Client: The target is an ABM domain-containing protein from Actinomycetes: MSDFLVYLDTSDVQPGKLGELKVAMEDLASFVEANEPRIIAYDVYFSDDGTRMNVLQVHQDLASLEFHLEVAGPRFPPIAPLVRLRTIEIFGAVNEELVKQLEAKTQLLGGTVIIRNLHAGFARVAV

The starting antibody Fv, numbered sequentially along each chain, is: VH: EVQLVESGGGLIQPGGSLRLSCAASGFTFSGYFMSWVRQAPGKGLEWVSVILYRGNTYYADSVKGRFTISRDNSKNTLYLQMSSLRAEDTAVYYCARWNFIPLDYWGQGTMVTVSS VL: DIQMTQSPFTLSASVGDRVTITCRASQSIIRALNWYQQKPGKAPKLLIYAASRLYSGVPSRFSGSESGTDFTLTISSLQPEDFATYYCQQSYSFPWTFGQGTKVEIK

Computed backbone of the complex, before any changes:
Amino acid sequence: MSDFLVYLDTSDVQPGKLGELKVAMEDLASFVEANEPRIIAYDVYFSDDGTRMNVLQVHQDLASLEFHLEVAGPRFPPIAPLVRLRTIEIFGAVNEELVKQLEAKTQLLGGTVIIRNLHAGFARVAV
Amino acid sequence: EVQLVESGGGLIQPGGSLRLSCAASGFTFSGYFMSWVRQAPGKGLEWVSVILYRGNTYYADSVKGRFTISRDNSKNTLYLQMSSLRAEDTAVYYCARWNFIPLDYWGQGTMVTVSS
Amino acid sequence: DIQMTQSPFTLSASVGDRVTITCRASQSIIRALNWYQQKPGKAPKLLIYAASRLYSGVPSRFSGSESGTDFTLTISSLQPEDFATYYCQQSYSFPWTFGQGTKVEIK
Repeated sequence: MSDFLVYLDTSDVQPGKLGELKVAMEDLASFVEANEPRIIAYDVYFSDDGTRMNVLQVHQDLASLEFHLEVAGPRFPPIAPLVRLRTIEIFGAVNEELVKQLEAKTQLLGGTVIIRNLHAGFARVAV
Repeated sequence: EVQLVESGGGLIQPGGSLRLSCAASGFTFSGYFMSWVRQAPGKGLEWVSVILYRGNTYYADSVKGRFTISRDNSKNTLYLQMSSLRAEDTAVYYCARWNFIPLDYWGQGTMVTVSS
Repeated sequence: DIQMTQSPFTLSASVGDRVTITCRASQSIIRALNWYQQKPGKAPKLLIYAASRLYSGVPSRFSGSESGTDFTLTISSLQPEDFATYYCQQSYSFPWTFGQGTKVEIK
């Protein structure tokens, strides 16, 4: 129950790349839906002016995020010229290997990894 | 310094079995996909197999069911167990690593020759 | 499976020439296209990934571009050390597949 892990990234959209980025992210989201059964939600958002993107992911557990980095990983490099990643925020418990994988993603795309520890809460999503 | 060193190649008869090894050093082995790529004499590159961080595997159709890729992260070693070998499997076998940057380091290869 | 069709199969060029090699994917692969150089008797080396990103340590005379499913490797001024065979490879989906290769021969 409290093992849920939320991933939120924040990126700037490179000038002139919004159209291409939307296509790429639609393709990636479809891949995730088809291939990652443990992800609860995978949502791509754009600001009203199209200059900012967020990817929100809700995972059943840490293993779900690890699997995502594995199977979707080959699709991250093509995104690199379309965005400048600012932050990856993780809400939940992590391990050293996952942090290293997230930091490798920031070495490719930019930005920093931020871990947020659970203090209090609940989840009403059945697993 | 990153190093990948393949071993275990040799001459084998059709139908035989052989295990290749790839010893890795100079990087965090467990943080990489590891892949086998082969090249028949005078021919192009053919992807063979990959093993992901947590042990999921994928294979080319030409080897599926006959080859098994595995890894031992405690020994920094990648393996390829080959069985039911055919003449068409004759090639230099390379190991290579992947972590978001595709196949950025390759070993020098080990030769497998399958003939009667 | 995604087929990668590479052309030309062989080309001859002089030092200083601009050389262009093309690779066509049988379907959209977004930008998941990589280029490798292989010299006789040696392992391949990565040159370009994500269609156009130069790998660390690769000379700036190498560049990559794409238009739809057509991908191009360009060597702006061929050097003696550039004679080799070049392969494209898609990493969009398994099975990963290579093009047939292009051998660049220096006249």

Consultant: Every structure and effect on binding here is a computational prediction, not a measurement.

Client: What does heavy p.Arg54Glu + light p.Arg31Lys do?

Consultant: It ranks far worse than the starting design and has no reliable pose. Originally, heavy Arg54 in CDR-H2 forms a salt bridge with target Glu66, and light Arg31 forms another with target Glu20. Glutamate beside target Glu66 and Glu70 probably causes repulsion, although the shorter lysine may also contribute.

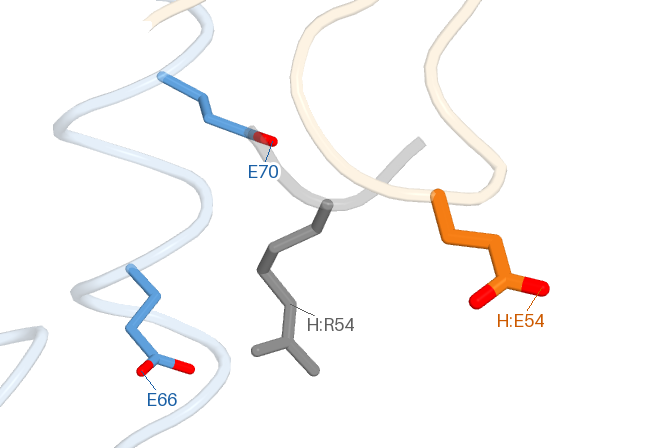
Heavy p.Arg54Glu, overlaid on the earlier pose, near target Glu66 and Glu70, with the old side chain gray, the new orange and the target blue. Throughout, dashed lines are the polar contacts of just the one model drawn; the text goes by what most predictions agree on, which may be fewer bonds.

Client: And heavy p.Phe33Tyr + heavy p.Leu52Met + light p.Arg31Ser?

Consultant: This is expected to be a much weaker binder, with no dependable placement. In the parent sequence, heavy Phe33 lies against target Glu70 and Pro74, and heavy Leu52 against Glu70. An added hydroxyl or a more flexible side chain might disturb that fit, while serine cannot preserve the light-chain salt bridge.

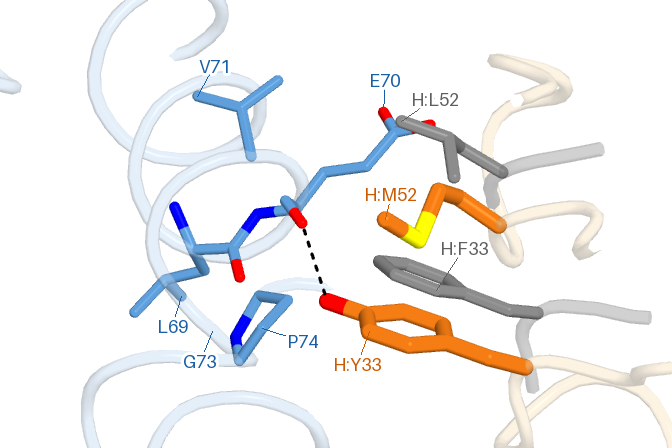
Heavy p.Phe33Tyr + heavy p.Leu52Met near target Glu70 and Pro74.

Client: How about heavy p.Phe100Leu + light p.Arg31Asn?

Consultant: The predicted effect is strongly negative, and the pose is uncertain. Heavy Phe100 in CDR-H3 normally nestles among target Gly73, Phe76, Ala104, Lys105 and Leu108. Leucine may underfill that pocket, but asparagine also removes the charge facing target Glu20.

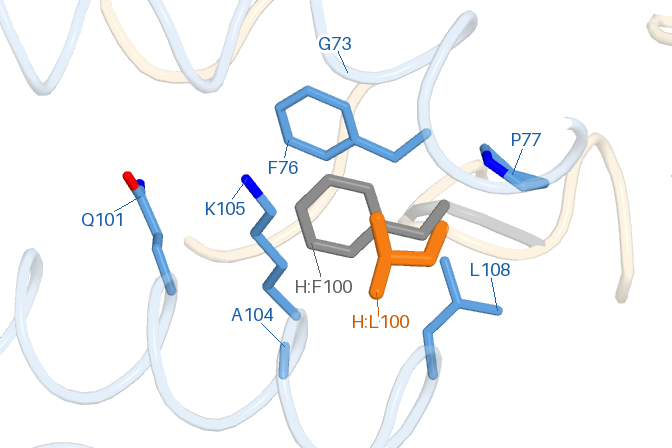
Heavy p.Phe100Leu, overlaid on the earlier pose, near target Phe76, Ala104 and Leu108.

Client: What about heavy p.Leu52Tyr + heavy p.Trp98His + light p.Ser91Phe?

Consultant: It underperforms badly in silico, without a credible complex. Heavy Trp98 originally covers target Gly73 and Pro74, and histidine offers less surface. Rings replacing heavy Leu52, beside target Glu70, and light Ser91, which grazes target Pro74, could also cause crowding.

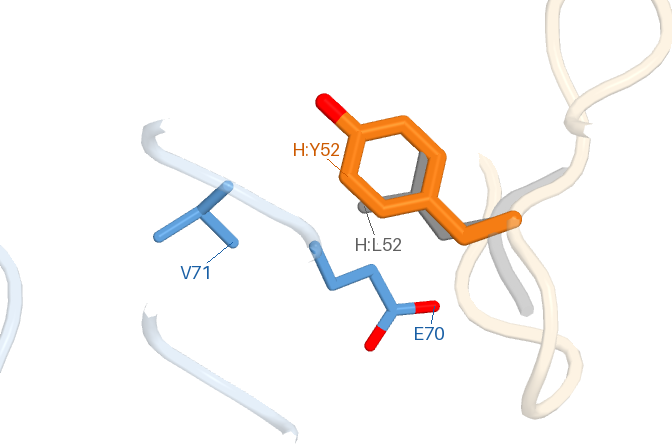
Heavy p.Leu52Tyr near target Glu70 and Val71.

Client: And light p.Arg31Ser + light p.Tyr92Trp?

Consultant: This is expected to reduce affinity sharply, and no convincing pose emerges. Light Tyr92 in CDR-L3 hydrogen-bonds to target Asp27 and Arg75, and tryptophan lacks its hydroxyl. Serine again removes the salt bridge. Every light Arg31 replacement so far accompanies other mutations, so its own cost is unknown.

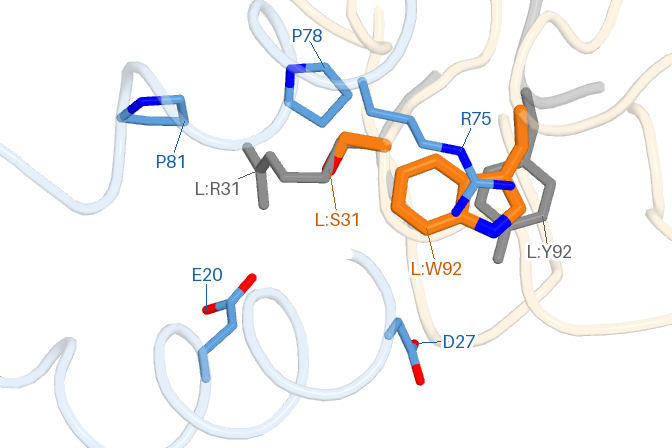
Light p.Arg31Ser + light p.Tyr92Trp near target Glu20, Asp27 and Arg75.

Client: What happens with heavy p.Arg54Asp + light p.Ser91Ala?

Consultant: It ranks far worse, with no trustworthy docking. Light Ser91 has little contact to lose, so the likelier cause is another acid facing target Glu66 and Glu70, consistent with the glutamate mutant.

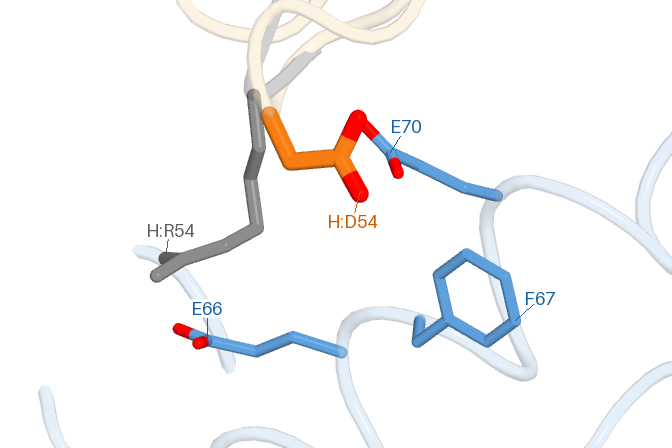
Heavy p.Arg54Asp, overlaid on the earlier pose, near target Glu66 and Glu70.

Client: And heavy p.Tyr53Phe + light p.Ser91Trp?

Consultant: A much weaker binder is expected, and its placement is unresolved. Heavy Tyr53 rests against target Glu70 and Gln101, and its hydrogen bond to Glu70 uses the backbone, which phenylalanine retains. Bulky tryptophan near target Pro74 seems the more disruptive mutation.

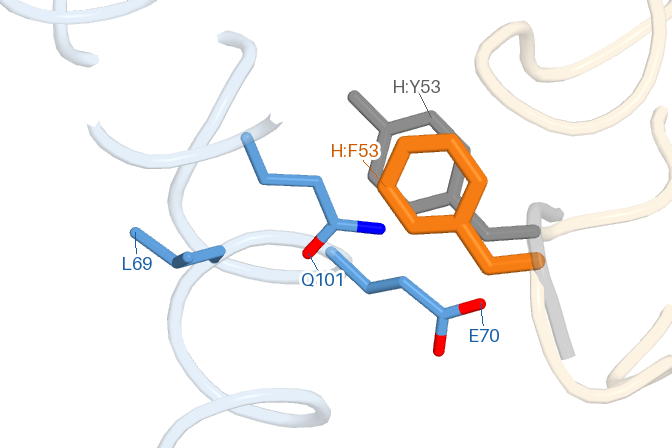
Heavy p.Tyr53Phe, overlaid on the earlier pose, near target Leu69, Glu70 and Gln101.

Client: How does heavy p.Gly31Ala + heavy p.Asn56Arg fare?

Consultant: It ranks better and becomes the parent sequence. Heavy Asn56 only brushes target Phe67 and Glu70, whereas the longer arginine lies against Phe67 and may suit this acidic neighborhood. Heavy position 31 has no consistent contact before or after, though alanine could stiffen CDR-H1.

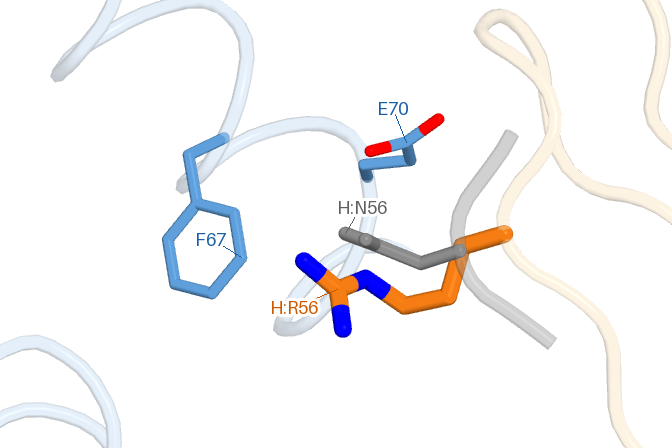
Heavy p.Asn56Arg near target Phe67 and Glu70.

Client: What about heavy p.Tyr53Phe + heavy p.Phe100Trp + heavy p.Pro102Ala?

Consultant: This is expected to enhance affinity greatly, and all three mutations carry forward. Heavy Trp100 keeps most of the pocket contacts, giving up target Leu108 but hydrogen-bonding to the backbone of target Gln101, which phenylalanine's ring cannot do. Heavy Phe53 keeps its backbone bond and now meets target Leu69. Heavy position 102 remains without steady contact.

Elsewhere, heavy Ser30 gains hydrogen bonds to target Glu97 and Gln101, while heavy Trp98 loses its hold on target Gly73 and Pro74. No single mutation can take the credit.

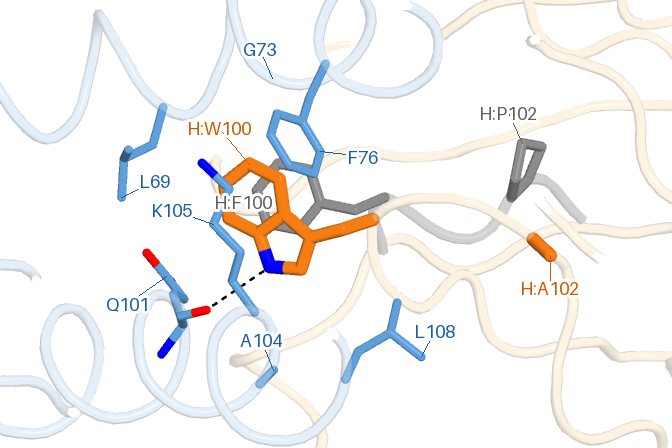
Heavy p.Phe100Trp + heavy p.Pro102Ala with target Phe76, Gln101, Ala104 and Lys105.

Client: And heavy p.Phe53Tyr + heavy p.Trp98Ala?

Consultant: It falls far short of the new parent sequence in silico. The restored tyrosine keeps phenylalanine's contacts, and heavy Trp98 now merely skims target Pro77, so direct contacts explain little. Heavy Arg56 loses target Glu70, perhaps because removing the large tryptophan unsettles the loops.

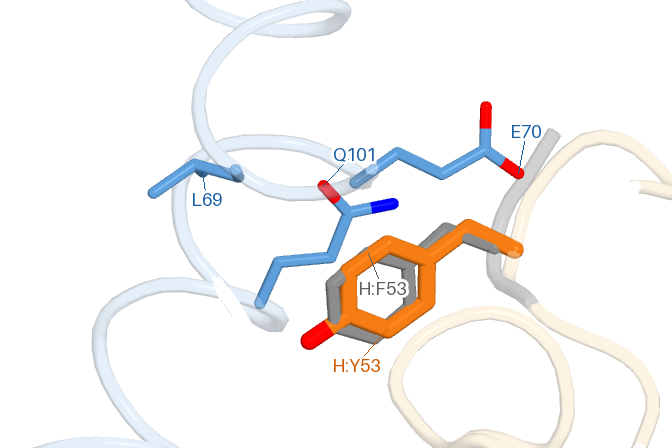
Heavy p.Phe53Tyr near target Leu69, Glu70 and Gln101.

Client: What does heavy p.Ser30Asp + light p.Ser91Asp do?

Consultant: The predicted effect is large and negative. Heavy Asp30 replaces serine's hydrogen bond to target Glu97 with a probably repulsive pairing of acids. Light Asp91 stays in marginal contact with target Pro74 and Pro77, which offer its charge no partner. Heavy Gly55 and Arg56 also lose backbone bonds to target Glu70.

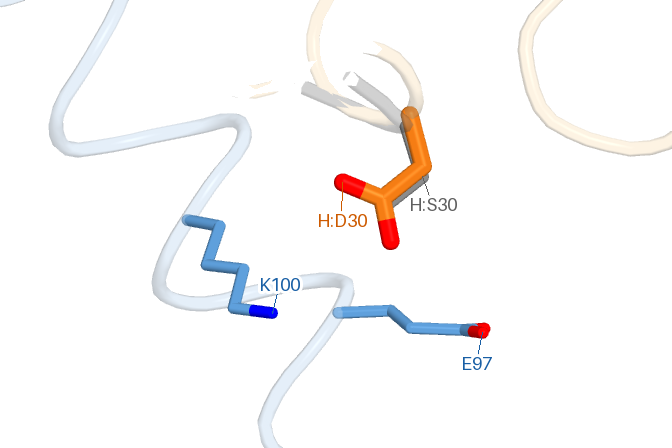
Heavy p.Ser30Asp near target Glu97 and Lys100.

Client: How about heavy p.Tyr32Ile + light p.Tyr49Lys?

Consultant: It ranks far worse and yields no reliable pose. In the parent sequence, heavy Tyr32 covers target Ala104, and light framework Tyr49 covers target Leu108. A branched side chain and a charged one probably match this nonpolar helix surface less well than flat rings.

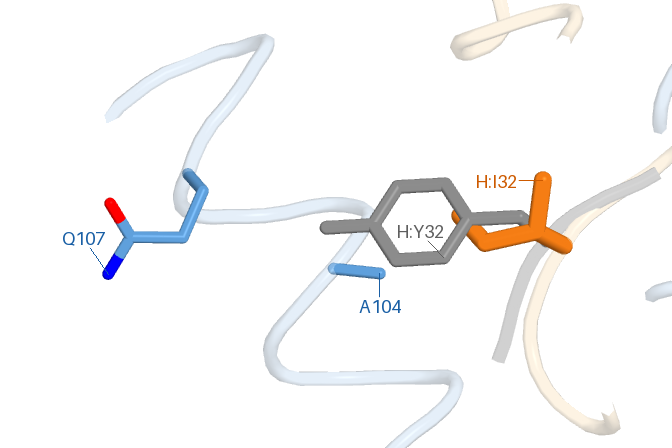
Heavy p.Tyr32Ile near target Ala104 and Gln107.

Client: And heavy p.Trp100Tyr + light p.Phe94Tyr?

Consultant: This is expected to be a far weaker binder. Heavy Tyr100 retains target Phe76 and Lys105 but loses Gly73, Ala104 and the hydrogen bond to Gln101. Light position 94 loses target Pro74. Both tryptophan's shape and its ring NH may matter, though the light mutation could share responsibility.

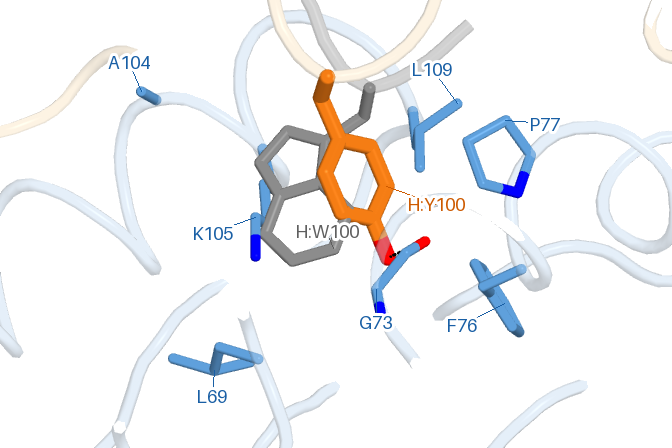
Heavy p.Trp100Tyr near target Gly73, Phe76, Ala104 and Lys105.

Client: What about heavy p.Leu103Phe + light p.Ile30Lys?

Consultant: It outperforms the parent sequence in silico and replaces it. The contacts do not explain why: light Lys30 touches target Pro78 just as isoleucine does, and heavy position 103 has no steady contact either way. Better internal packing or a more favorable surface charge is possible.

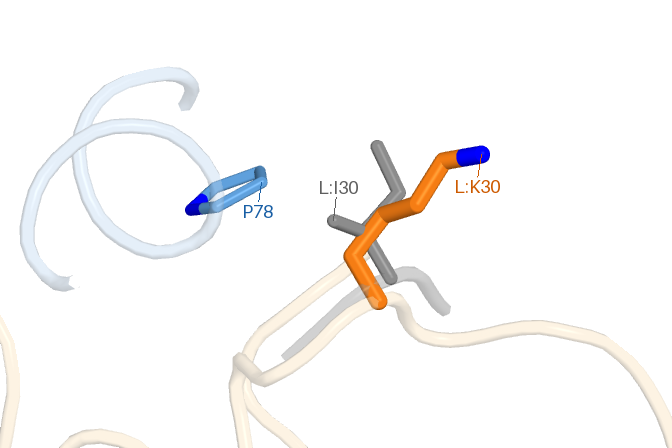
Light p.Ile30Lys beside target Pro78.

Client: And heavy p.Leu52Phe + heavy p.Asn99Ser + light p.Phe94Tyr?

Consultant: It is expected to reduce affinity substantially. Heavy Phe52 still meets target Glu70 and Pro74, light Tyr94 keeps Pro74, and heavy Ser99 sits closer against target Leu108. However, heavy Gly55 and Arg56 lose their backbone bonds to target Glu70, suggesting that the larger ring may displace CDR-H2.

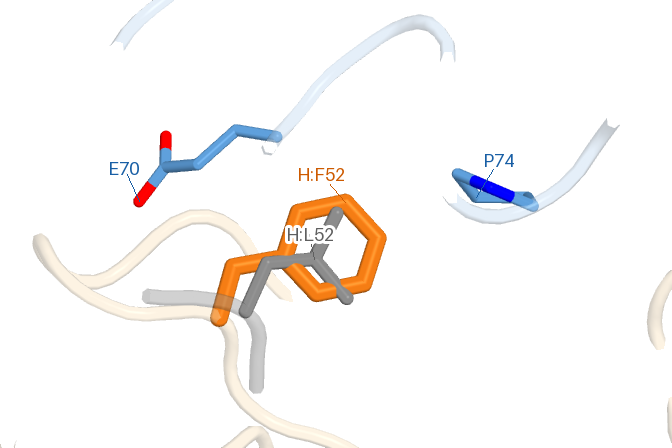
Heavy p.Leu52Phe near target Glu70 and Pro74.

Client: Which design ranks best overall?

Consultant: The one carrying heavy p.Gly31Ala + p.Tyr53Phe + p.Asn56Arg + p.Phe100Trp + p.Pro102Ala + p.Leu103Phe and light p.Ile30Lys. It ranks far better than the start, with a confidently modelled interface: VH: EVQLVESGGGLIQPGGSLRLSCAASGFTFSAYFMSWVRQAPGKGLEWVSVILFRGRTYYADSVKGRFTISRDNSKNTLYLQMSSLRAEDTAVYYCARWNWIAFDYWGQGTMVTVSS VL: DIQMTQSPFTLSASVGDRVTITCRASQSIKRALNWYQQKPGKAPKLLIYAASRLYSGVPSRFSGSESGTDFTLTISSLQPEDFATYYCQQSYSFPWTFGQGTKVEIK

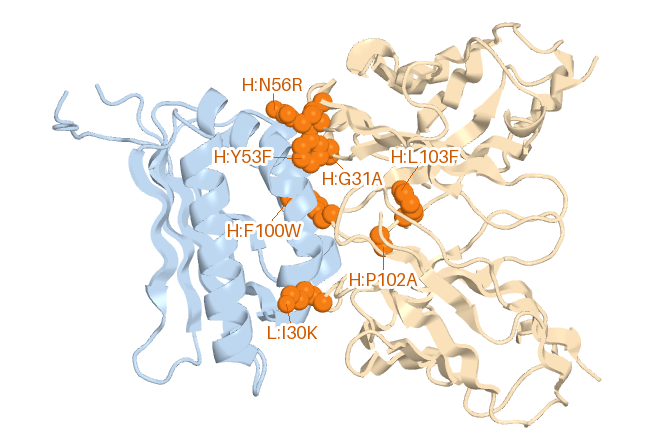
The final complex, with the target pale blue, the binder pale orange and side chains differing from the start as orange spheres.

Client: So what does this target want from a binder?

Consultant: The predictions favor tryptophan at heavy 100, fitting between target Phe76 and Ala104 and bonding to Gln101. Around target Glu66 and Glu70, they favor arginines at heavy 54 and 56, with Leu52, Phe53 and a CDR-H2 backbone positioned to hydrogen-bond to Glu70. Heavy Ser30 supplies a small, neutral partner for target Glu97, and light Arg31 a positive charge for target Glu20.

Aromatic rings at heavy 32 and 33 and light 49, 92 and 94 cover target Ala104, Leu108, Pro74 and Pro78. The predictions disfavor acids at heavy 30 or 54, bulky rings at heavy 52 or light 91, and smaller side chains at heavy 98 or 100. Because every mutant combines mutations, each preference remains an inference.